The target was a methyltransferase from Syntrophoarchaeum.

Target sequence: MFALDIGCGENPEPALRLAGQGYIVAAVENNPHVLREYRRRLLDGGGRDDASRITPIIADARFLPFKDSSFDLIISYYAFDWISILGDAEDLELASREITRSLKEGCTLIAHEYWDQGRVSREKLLRSAGLAVEVVEDDEIILIARKVGEVGDRMELSRGRKENELIHIYRR

Starting minibinder sequence: DSKTLKEIKKGKISLEAFLENVFKILEKAGMDDLAELYEEVKDIKDYKEVQKVIKKNLGKVSEESREFLKFQFDL

Backbone model:
């Protein structure tokens, strides 16, 4: 199973947890200096074979290099917040389309956001890109977005035990 | 010195697994021109020798593939 950690920054822990679950992980960051620090920290975990399942990739989330339907899971920790700070609504739309394109049908994006401060609704962006979205509020906003066929299926996402575990990967 | 090399020498990261997983991700990134290169390196047991073979073959792959390979293998 393949996963994408989009906008991974310097923190390899989310990807390491996915690798520990058997995912082969692409970790994407646009800033090469940030991603070199990511790789350094990844290898500082010292002898964890999980690190061999994680491939850091310098890439722009608006123009992902991956083929259509490449990933069984996409995780995002504040990537939309960073795009909103550094860019504009078009940049967010491009990233949302690239996430949806690279995600396999029936598979899930889990996005943690600080909150929507009235700029551009992430929920609306993801729905307009073709995802069925559930919003879970906790200490932060968590968007659970599933790629449901090309016909806009408006069924609510069913949350199973596996998905609940994925929602909480980062909080530990 | 490459930190990847140090971790492989310590036996903490399997070179075979590292190569397989890196090339699987690069294939998803549309680098279909890397299959022959993977076959050349997949059985090599020395990371520095892997680096040499990849460096020797950078001229035979696309510019996009070269940039990803340079980052992945510290070239």
């Amino acid at each position: 199973m393949f996963a994408l950690d989009i906008g991974c920054g310097e923190n390899p822990e989310p990807a390491l947890r996915l690798a520990g679950q058997g995912y082969i992980v692409a970790a994407v960051e646009n800033n090469p200096h940030v991603l070199r620090e990511y790789r350094r920290r990844l290898l500082d975990g010292g002898g964890r074979d999980d690190a061999s399942r994680i491939t850091p990739i310098i890439a722009d989330a608006r123009f992902l290099p991956f083929k259509d339907s490449s990933f069984d899971l996409i995780i995002s920790y504040y990537a939309f917040d960073w795009i909103s700070i550094l860019g504009d609504a078009e940049d967010l739309e491009l990233a949302s389309r690239e996430i949806t394109r690279s995600l396999k049908e029936g598979c899930t994006l889990i996005a943690h956001e600080y909150w929507d401060q009235g700029r551009v609704s992430r929920e609306k962006l993801l729905r307009s890109a073709g995802l069925a979205v559930e919003v879970v509020e906790d200490d932060e906003i968590i968007l659970i977005a599933r790629k449901v066929g090309e016909v806009g299926d408006r069924m609510e996402l069913s949350r199973g035990r596996k998905e609940n575990e994925l929602i909480h990967i980062y909080r530990r | 010195d490459s930190k990847t090399l140090k971790e492989i020498k310590k036996g903490k990261i399997s070179l075979e697994a590292f190569l397989e997983n890196v090339f699987k991700i690069l294939e998803k990134a549309g680098m279909d021109d890397l299959a022959e290169l993977y076959e050349e390196v997949k059985d090599i047991k020395d990371y520095k020798e892997v680096q040499k073979v990849i460096k020797k073959n950078l001229g035979k792959v696309s510019e996009e593939s070269r940039e990803f390979l340079k980052f992945q293998f510290d070239l």

Every structure and binding outcome described here was predicted by computer rather than measured.

The first mutant was p.Lys3Pro + p.Ile13Arg + p.Ala17Gln. In the starting binder, Lys3 in helix 1 lay against target Leu43 and formed a salt bridge with Asp44, while binder Ile13 and Ala17 only grazed the region around target Ser52. Honestly, in the prediction this looked like a step backward. Pro3 kept Leu43 but lost the salt bridge, and Arg13 and Gln17 made only glancing contacts. Proline may have disturbed the helix, though no single mutation could be blamed. The starting sequence remained the working design.

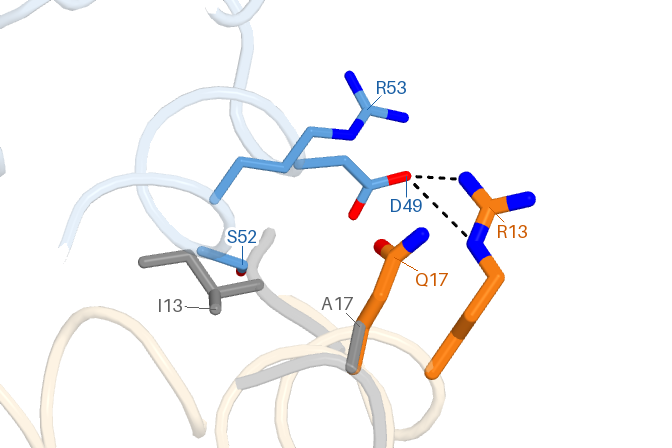
Binder p.Ile13Arg and p.Ala17Gln near target Asp49, Ser52 and Arg53, with the old binder overlaid on the new pose, old side chains gray, new ones orange and target residues blue. These views use one predicted model apiece and draw its polar contacts as dashes; the discussion ignores those that don't recur across predictions.

In p.Lys28Ile, the mutated helix 2 lysine had touched target Phe2 and Ser70 and hydrogen-bonded to the backbones of Lys67 and Ser70. As far as predicted binding went, the mutation was neutral, and it was not kept. Ile28 retained the backbone bond to Lys67 and added contacts with target Phe66 and Phe71, which perhaps offset the lost hydrogen bond to Ser70.

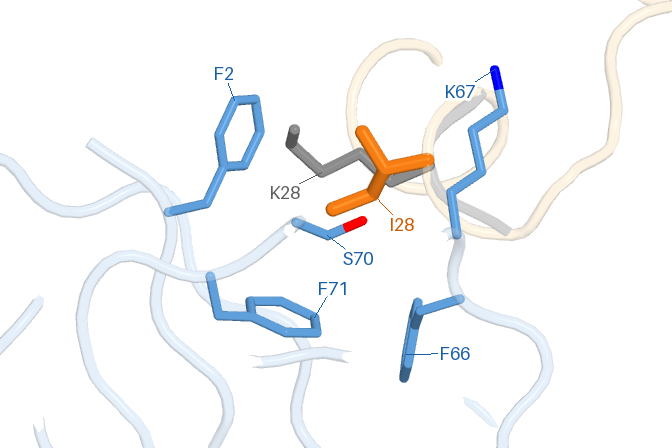
Binder p.Lys28Ile with target Phe2, Phe66, Lys67, Ser70 and Phe71.

The mutation p.Phe71Gly removed a ring in binder helix 5 that had nestled among target Leu35, Arg39, Pro56 and Ile58. This sequence was predicted to bind far more loosely. Gly71 held no stable contact, and the salt bridge from binder Asp74 to target Arg39 also disappeared. The ring probably anchored this end of the binder by covering a largely nonpolar patch.

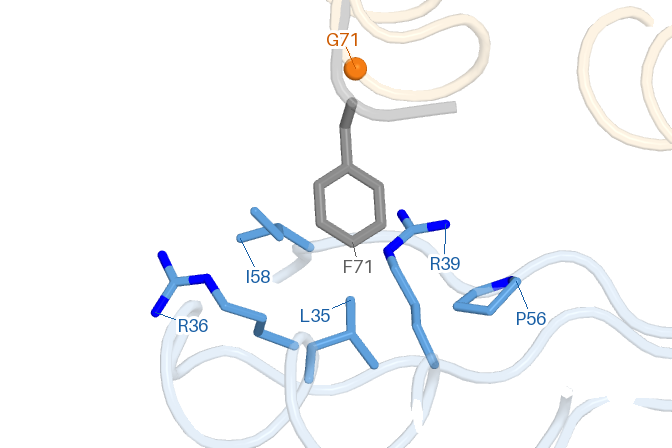
Binder p.Phe71Gly with target Leu35, Arg36, Arg39, Pro56 and Ile58.

Next, p.Lys3Ile replaced the lysine that touched target Leu43 and paired with Asp44. In the model, this mutant looked like a wash and was set aside. Ile3 rested against target Arg40 and Leu43, suggesting that nonpolar contact could stand in for the salt bridge.

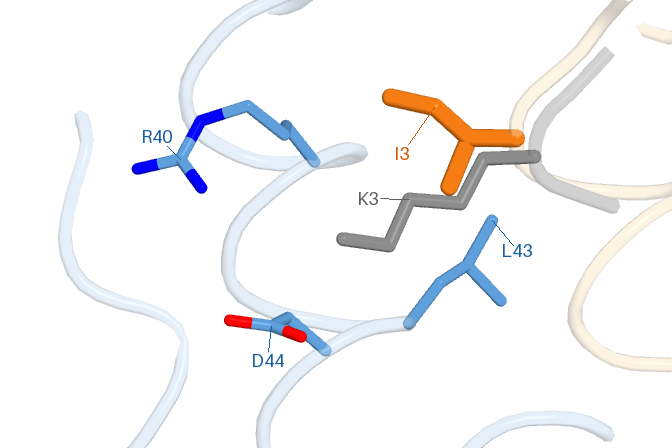
Binder p.Lys3Ile with target Arg40, Leu43 and Asp44.

The mutant p.Ile25Leu + p.Lys28Arg + p.Phe71Gly altered binder Ile25, which sat in helix 2 against target Phe2, Ile24, Ala26, Thr55 and Ile57, along with the lysine by target Ser70 and the ring by Leu35. For predicted binding, the combination was strongly detrimental. The binder could not be placed reliably, so no new contacts could be read. Losing Phe71 had been very costly alone and may have sufficed here.

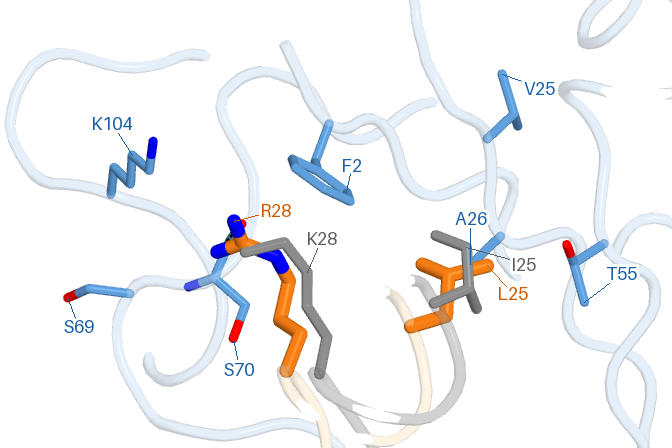
Binder p.Ile25Leu and p.Lys28Arg with target residues including Phe2, Ala26, Thr55 and Ser70.

In p.Lys3Leu + p.Lys28Ile + p.Phe68Tyr, the lysines facing target Asp44 and Ser70 changed together with binder Phe68, which had reached from helix 5 to target Ile57 and Pro65. The sequence was predicted to bind more tightly and became the working design. Leu3 met target Arg40 and Leu43, and Ile28 met target Phe2, Ser70 and Phe71. Tyr68 stayed on Ile57 and gained a hydrogen bond to the backbone of target Ile58. Binder Thr4 and Lys12 also gained hydrogen bonds, to target Arg39 and Asp49 respectively. Since p.Lys28Ile alone had been neutral, the tyrosine hydroxyl was a plausible contributor, but it was never tested separately.

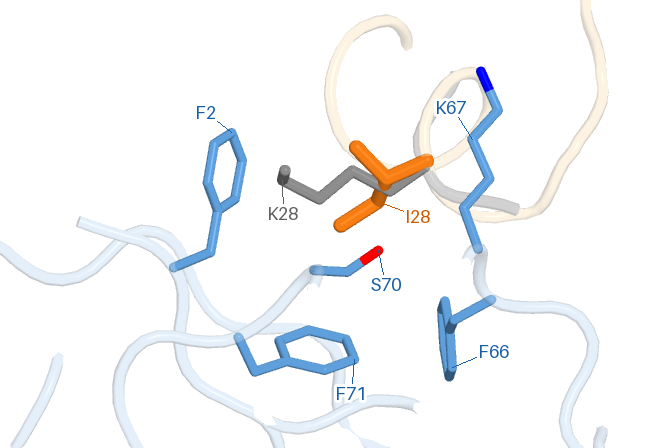
Binder p.Lys28Ile beside target Phe2, Phe66, Lys67, Ser70 and Phe71.

Then came p.Asn21Thr + p.Ile25Tyr + p.Tyr68Ile. Binder Asn21 had touched target Ile24 and Arg53 and bonded to the Ser52 backbone, while binder Ile25 and Tyr68 both leaned on target Ile57. Frankly, the prediction looked like a long step backward. No trustworthy arrangement of the complex emerged. Tyrosine may have been too bulky at position 25, and two hydrogen-bonding side chains had been replaced, but these effects could not be separated.

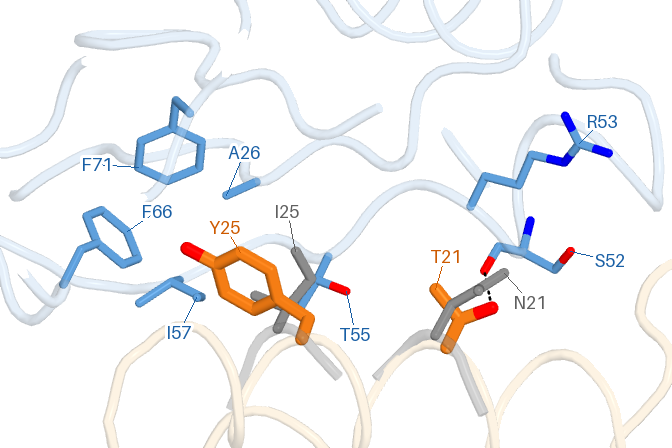
Binder p.Ile25Tyr and p.Asn21Thr with target residues including Ala26, Ser52, Arg53 and Ile57.

The mutation p.Gly30Asp gave a side chain to a loop residue that had only brushed target Pro65 and Lys67. As far as computed binding went, it was detrimental. Asp30 made a backbone hydrogen bond with Pro65, but binder Thr4 and Lys12 lost their bonds to target Arg39 and Asp49. Glycine allows backbone angles that other residues resist, so replacing it may have shifted how the binder sat.

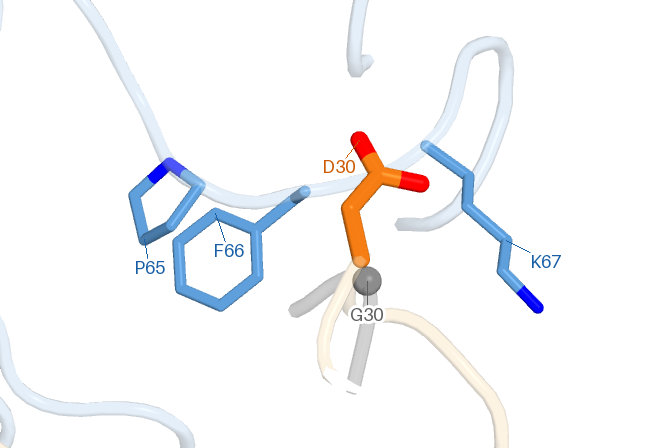
Binder p.Gly30Asp with target Pro65, Phe66 and Lys67.

In p.Leu3Phe + p.Ile13Gln + p.Ile28Trp, the old Leu3 had touched target Arg40 and Leu43, Ile13 had skimmed the area around target Ala51, and Ile28 had lain on target Phe2, Ser70 and Phe71. The sequence was expected to bind much more loosely. Its placement was uncertain, so the contacts offered no explanation, though the larger rings might have crowded their sites.

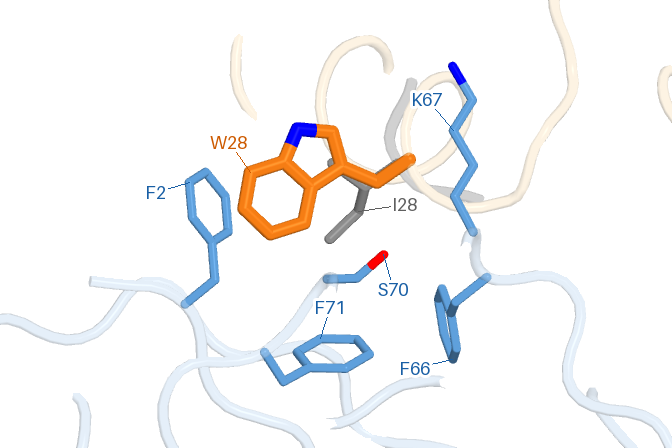
Binder p.Ile28Trp with target Phe2, Phe66, Lys67, Ser70 and Phe71.

The mutation p.Glu7Gln took the charge off a helix 1 residue resting on target Leu43. This mutant looked like an improvement in the prediction, and it became the working design. Gln7 still touched Leu43, and binder Phe18 gained contact with target Ser52. Glu7 had come close to target Asp44 in the p.Gly30Asp mutant, so a neutral amide may have relieved repulsion between the acids while keeping the same reach.

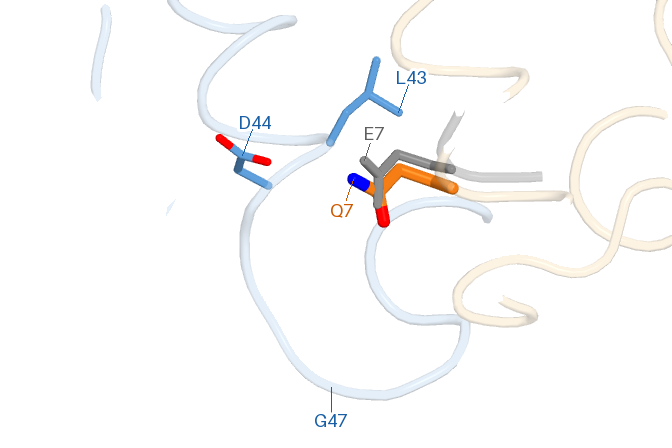
Binder p.Glu7Gln with target Leu43, Asp44 and Gly47.

Nearby, p.Thr4Phe replaced a threonine that hydrogen-bonded to target Arg39. In terms of modelled binding, it was severely detrimental. Phe4 lay against target Leu43 instead. A ring cannot supply the hydroxyl's hydrogen bond, and its bulk may also have been hard to accommodate.

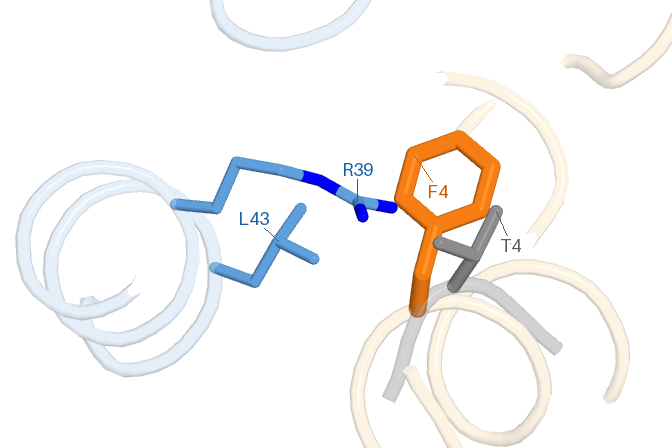
Binder p.Thr4Phe with target Arg39 and Leu43.

The mutation p.Gln72Asn shortened a helix 5 residue that bonded to the backbone of target Pro56 and, through its own backbone, to Arg39. The sequence was predicted to bind more tightly and was carried forward as the working design. Asn72 kept both bonds, while binder Ile25 gained contact with target Val25 and binder Ile13 lost target Ser52. The shorter amide may have let the binder settle differently, but its own contacts did not explain the gain.

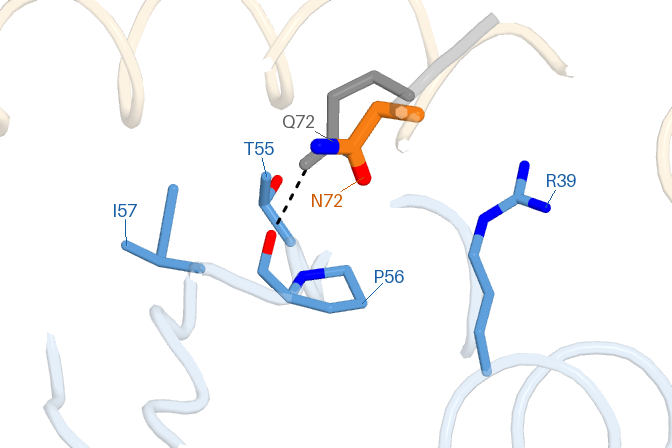
Binder p.Gln72Asn with target Arg39, Thr55, Pro56 and Ile57.

The next mutant was p.Lys12Gln + p.Glu27Asp + p.Phe71Trp. Binder Lys12 had bonded to the backbones of target Asp44, Gly46 and Asp49, the Glu27 backbone had bonded to target Lys67, and binder Phe71 had covered the patch around target Leu35. Honestly, the modelled result looked like a major setback. Gln12 merely touched target Gly47, Asp27 added a salt bridge to Lys67, and Trp71 traded packing on target Arg39 and Pro56 for hydrogen bonds. The lost lysine bonds or the larger ring's altered fit probably outweighed the new ion pair.

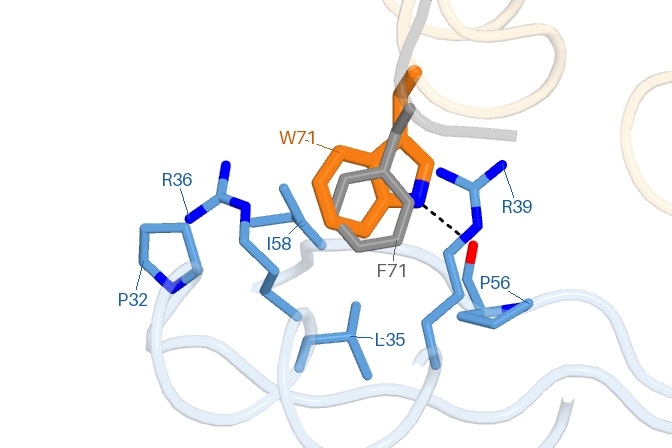
Binder p.Phe71Trp with target Pro32, Leu35, Arg36, Arg39, Pro56 and Ile58.

In p.Phe18Ile + p.Ala29Gly + p.Asp74Tyr, the old Phe18 had touched target Ser52, Ala29 had fitted against target Pro65 and Phe66, and Asp74 had paired with target Arg39. As far as predicted binding went, the set was detrimental. Ile18 kept its contact, Gly29 hardly reached its partners, and Tyr74 met Arg39 through packing and a hydrogen bond. Losing either alanine's methyl group or aspartate's charge could have been responsible.

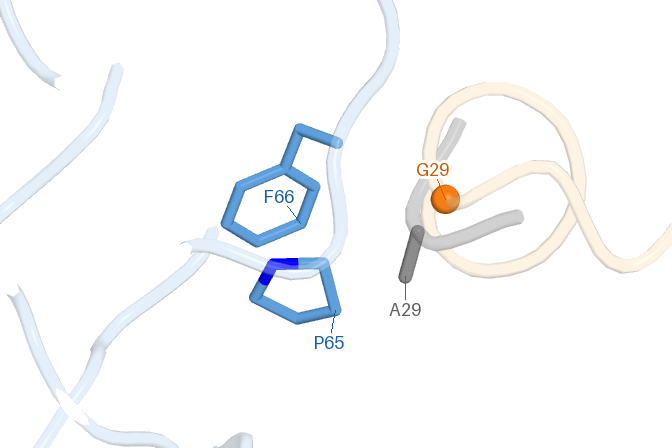
Binder p.Ala29Gly with target Pro65 and Phe66.

The mutant p.Ile13Met + p.Ile25Met + p.Asp32His changed residues that had, respectively, touched target Ala51, covered the target's strands and formed a salt bridge with its Lys67. The sequence was computed to bind more loosely. Met13 added target Leu43 and Ser52, but Met25 lost target Ile57 and His32 had no lasting partner. The cost may have come from the broken salt bridge or from exchanging branched isoleucine for flexible methionine.

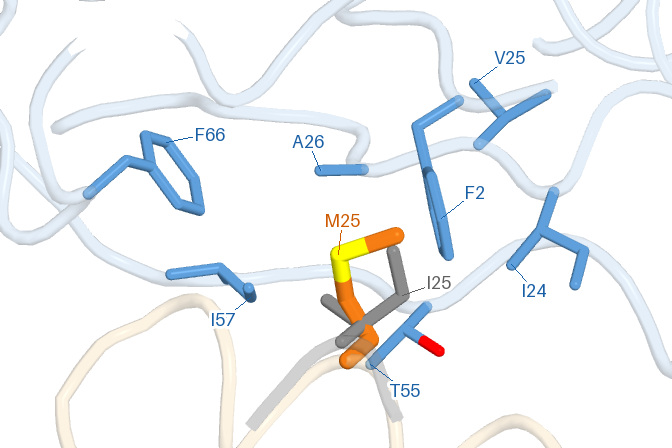
Binder p.Ile25Met with target Phe2, Ile24, Val25, Ala26, Thr55, Ile57 and Phe66.

On its own, p.Asp74Asn neutralized the loop aspartate paired with target Arg39. In the prediction, this looked like a step backward. Asn74 made no persistent contact with the target. Because the two side chains are nearly the same size, the result suggested that the negative charge mattered.

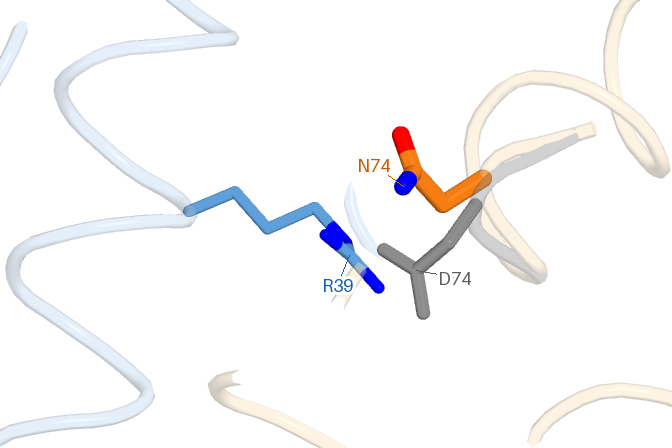
Binder p.Asp74Asn with target Arg39.

The mutation p.Glu27Gln changed a helix 2 glutamate whose backbone hydrogen-bonded to target Lys67. For expected binding it was neutral, and the working design stayed as it was. Gln27 made the same bond, presumably because a backbone contact depends little on side-chain charge.

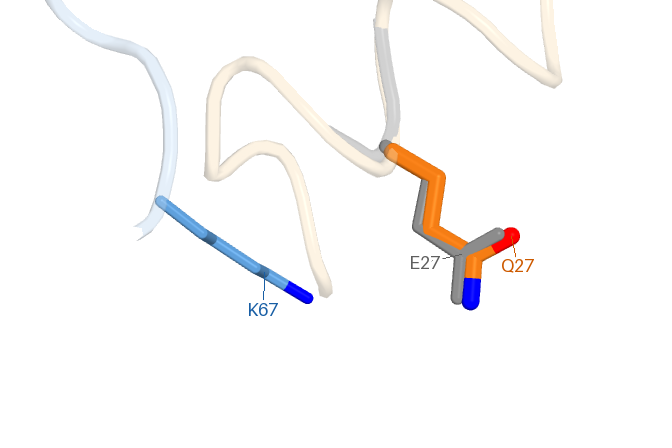
Binder p.Glu27Gln with target Lys67.

In p.Lys24His + p.Ala29Arg + p.Phe71Gln, the old residues had rested on target Phe2, on Pro65 and Phe66, and on the Leu35 patch, respectively. The sequence was predicted to bind far more loosely, with no dependable placement on the target. Losing the ring was a likely cause, given p.Phe71Gly, and arginine may also have been too large for alanine's spot.

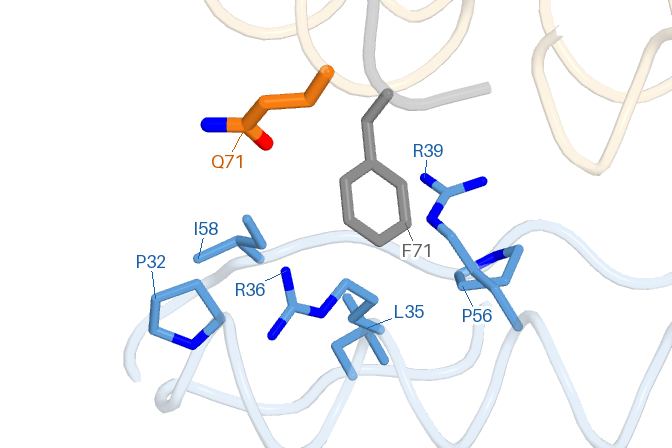
Binder p.Phe71Gln with target Pro32, Leu35, Arg36, Arg39, Pro56 and Ile58.

The best design overall carried p.Lys3Leu + p.Glu7Gln + p.Lys28Ile + p.Phe68Tyr + p.Gln72Asn. It was predicted to bind far better than the starting design, and its interface was modelled with confidence.

Final sequence: DSLTLKQIKKGKISLEAFLENVFKILEIAGMDDLAELYEEVKDIKDYKEVQKVIKKNLGKVSEESREYLKFNFDL

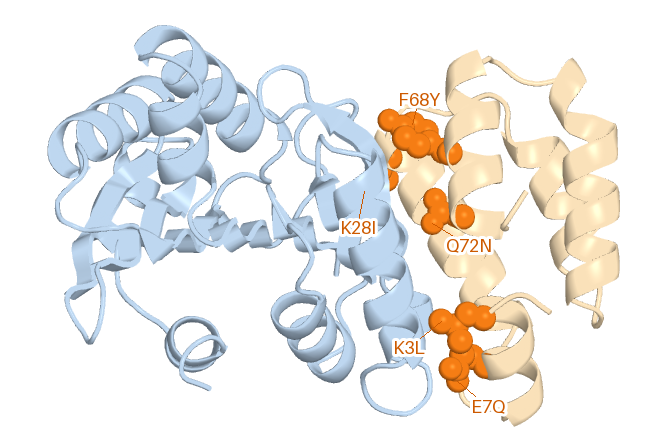
The whole final complex, with the target pale blue, the binder pale orange and side chains that differ from the start as orange spheres.

Taken together, the predictions favored two largely nonpolar anchors. One was binder Phe71, on target Leu35, Arg36, Arg39, Pro56 and Ile58. The other, less directly tested, was helix 2, with branched Ile25 on the target's strands, small Ala29 against target Pro65 and Phe66, and isoleucine or lysine at position 28.

Around these, the predictions favored well-placed polar groups. Target Arg39 was best served by an acid at binder position 74 and a small hydrogen-bonding residue at 4. Neutral glutamine suited position 7, where in the final model it bonded to target Asp44 and the Leu43 backbone, and asparagine beat glutamine at 72. Binder Lys12, Asn21 and Tyr68 bonded to the target's backbone and Asp32 paired with its Lys67, although these were only changed in combinations. Positions 3 and 27 tolerated some variation. The predictions argued against removing binder Phe71, neutralizing Asp74, or putting phenylalanine at 4 or aspartate at 30. Less certainly, they also disfavored large rings at 25 and 28 and tryptophan at 71.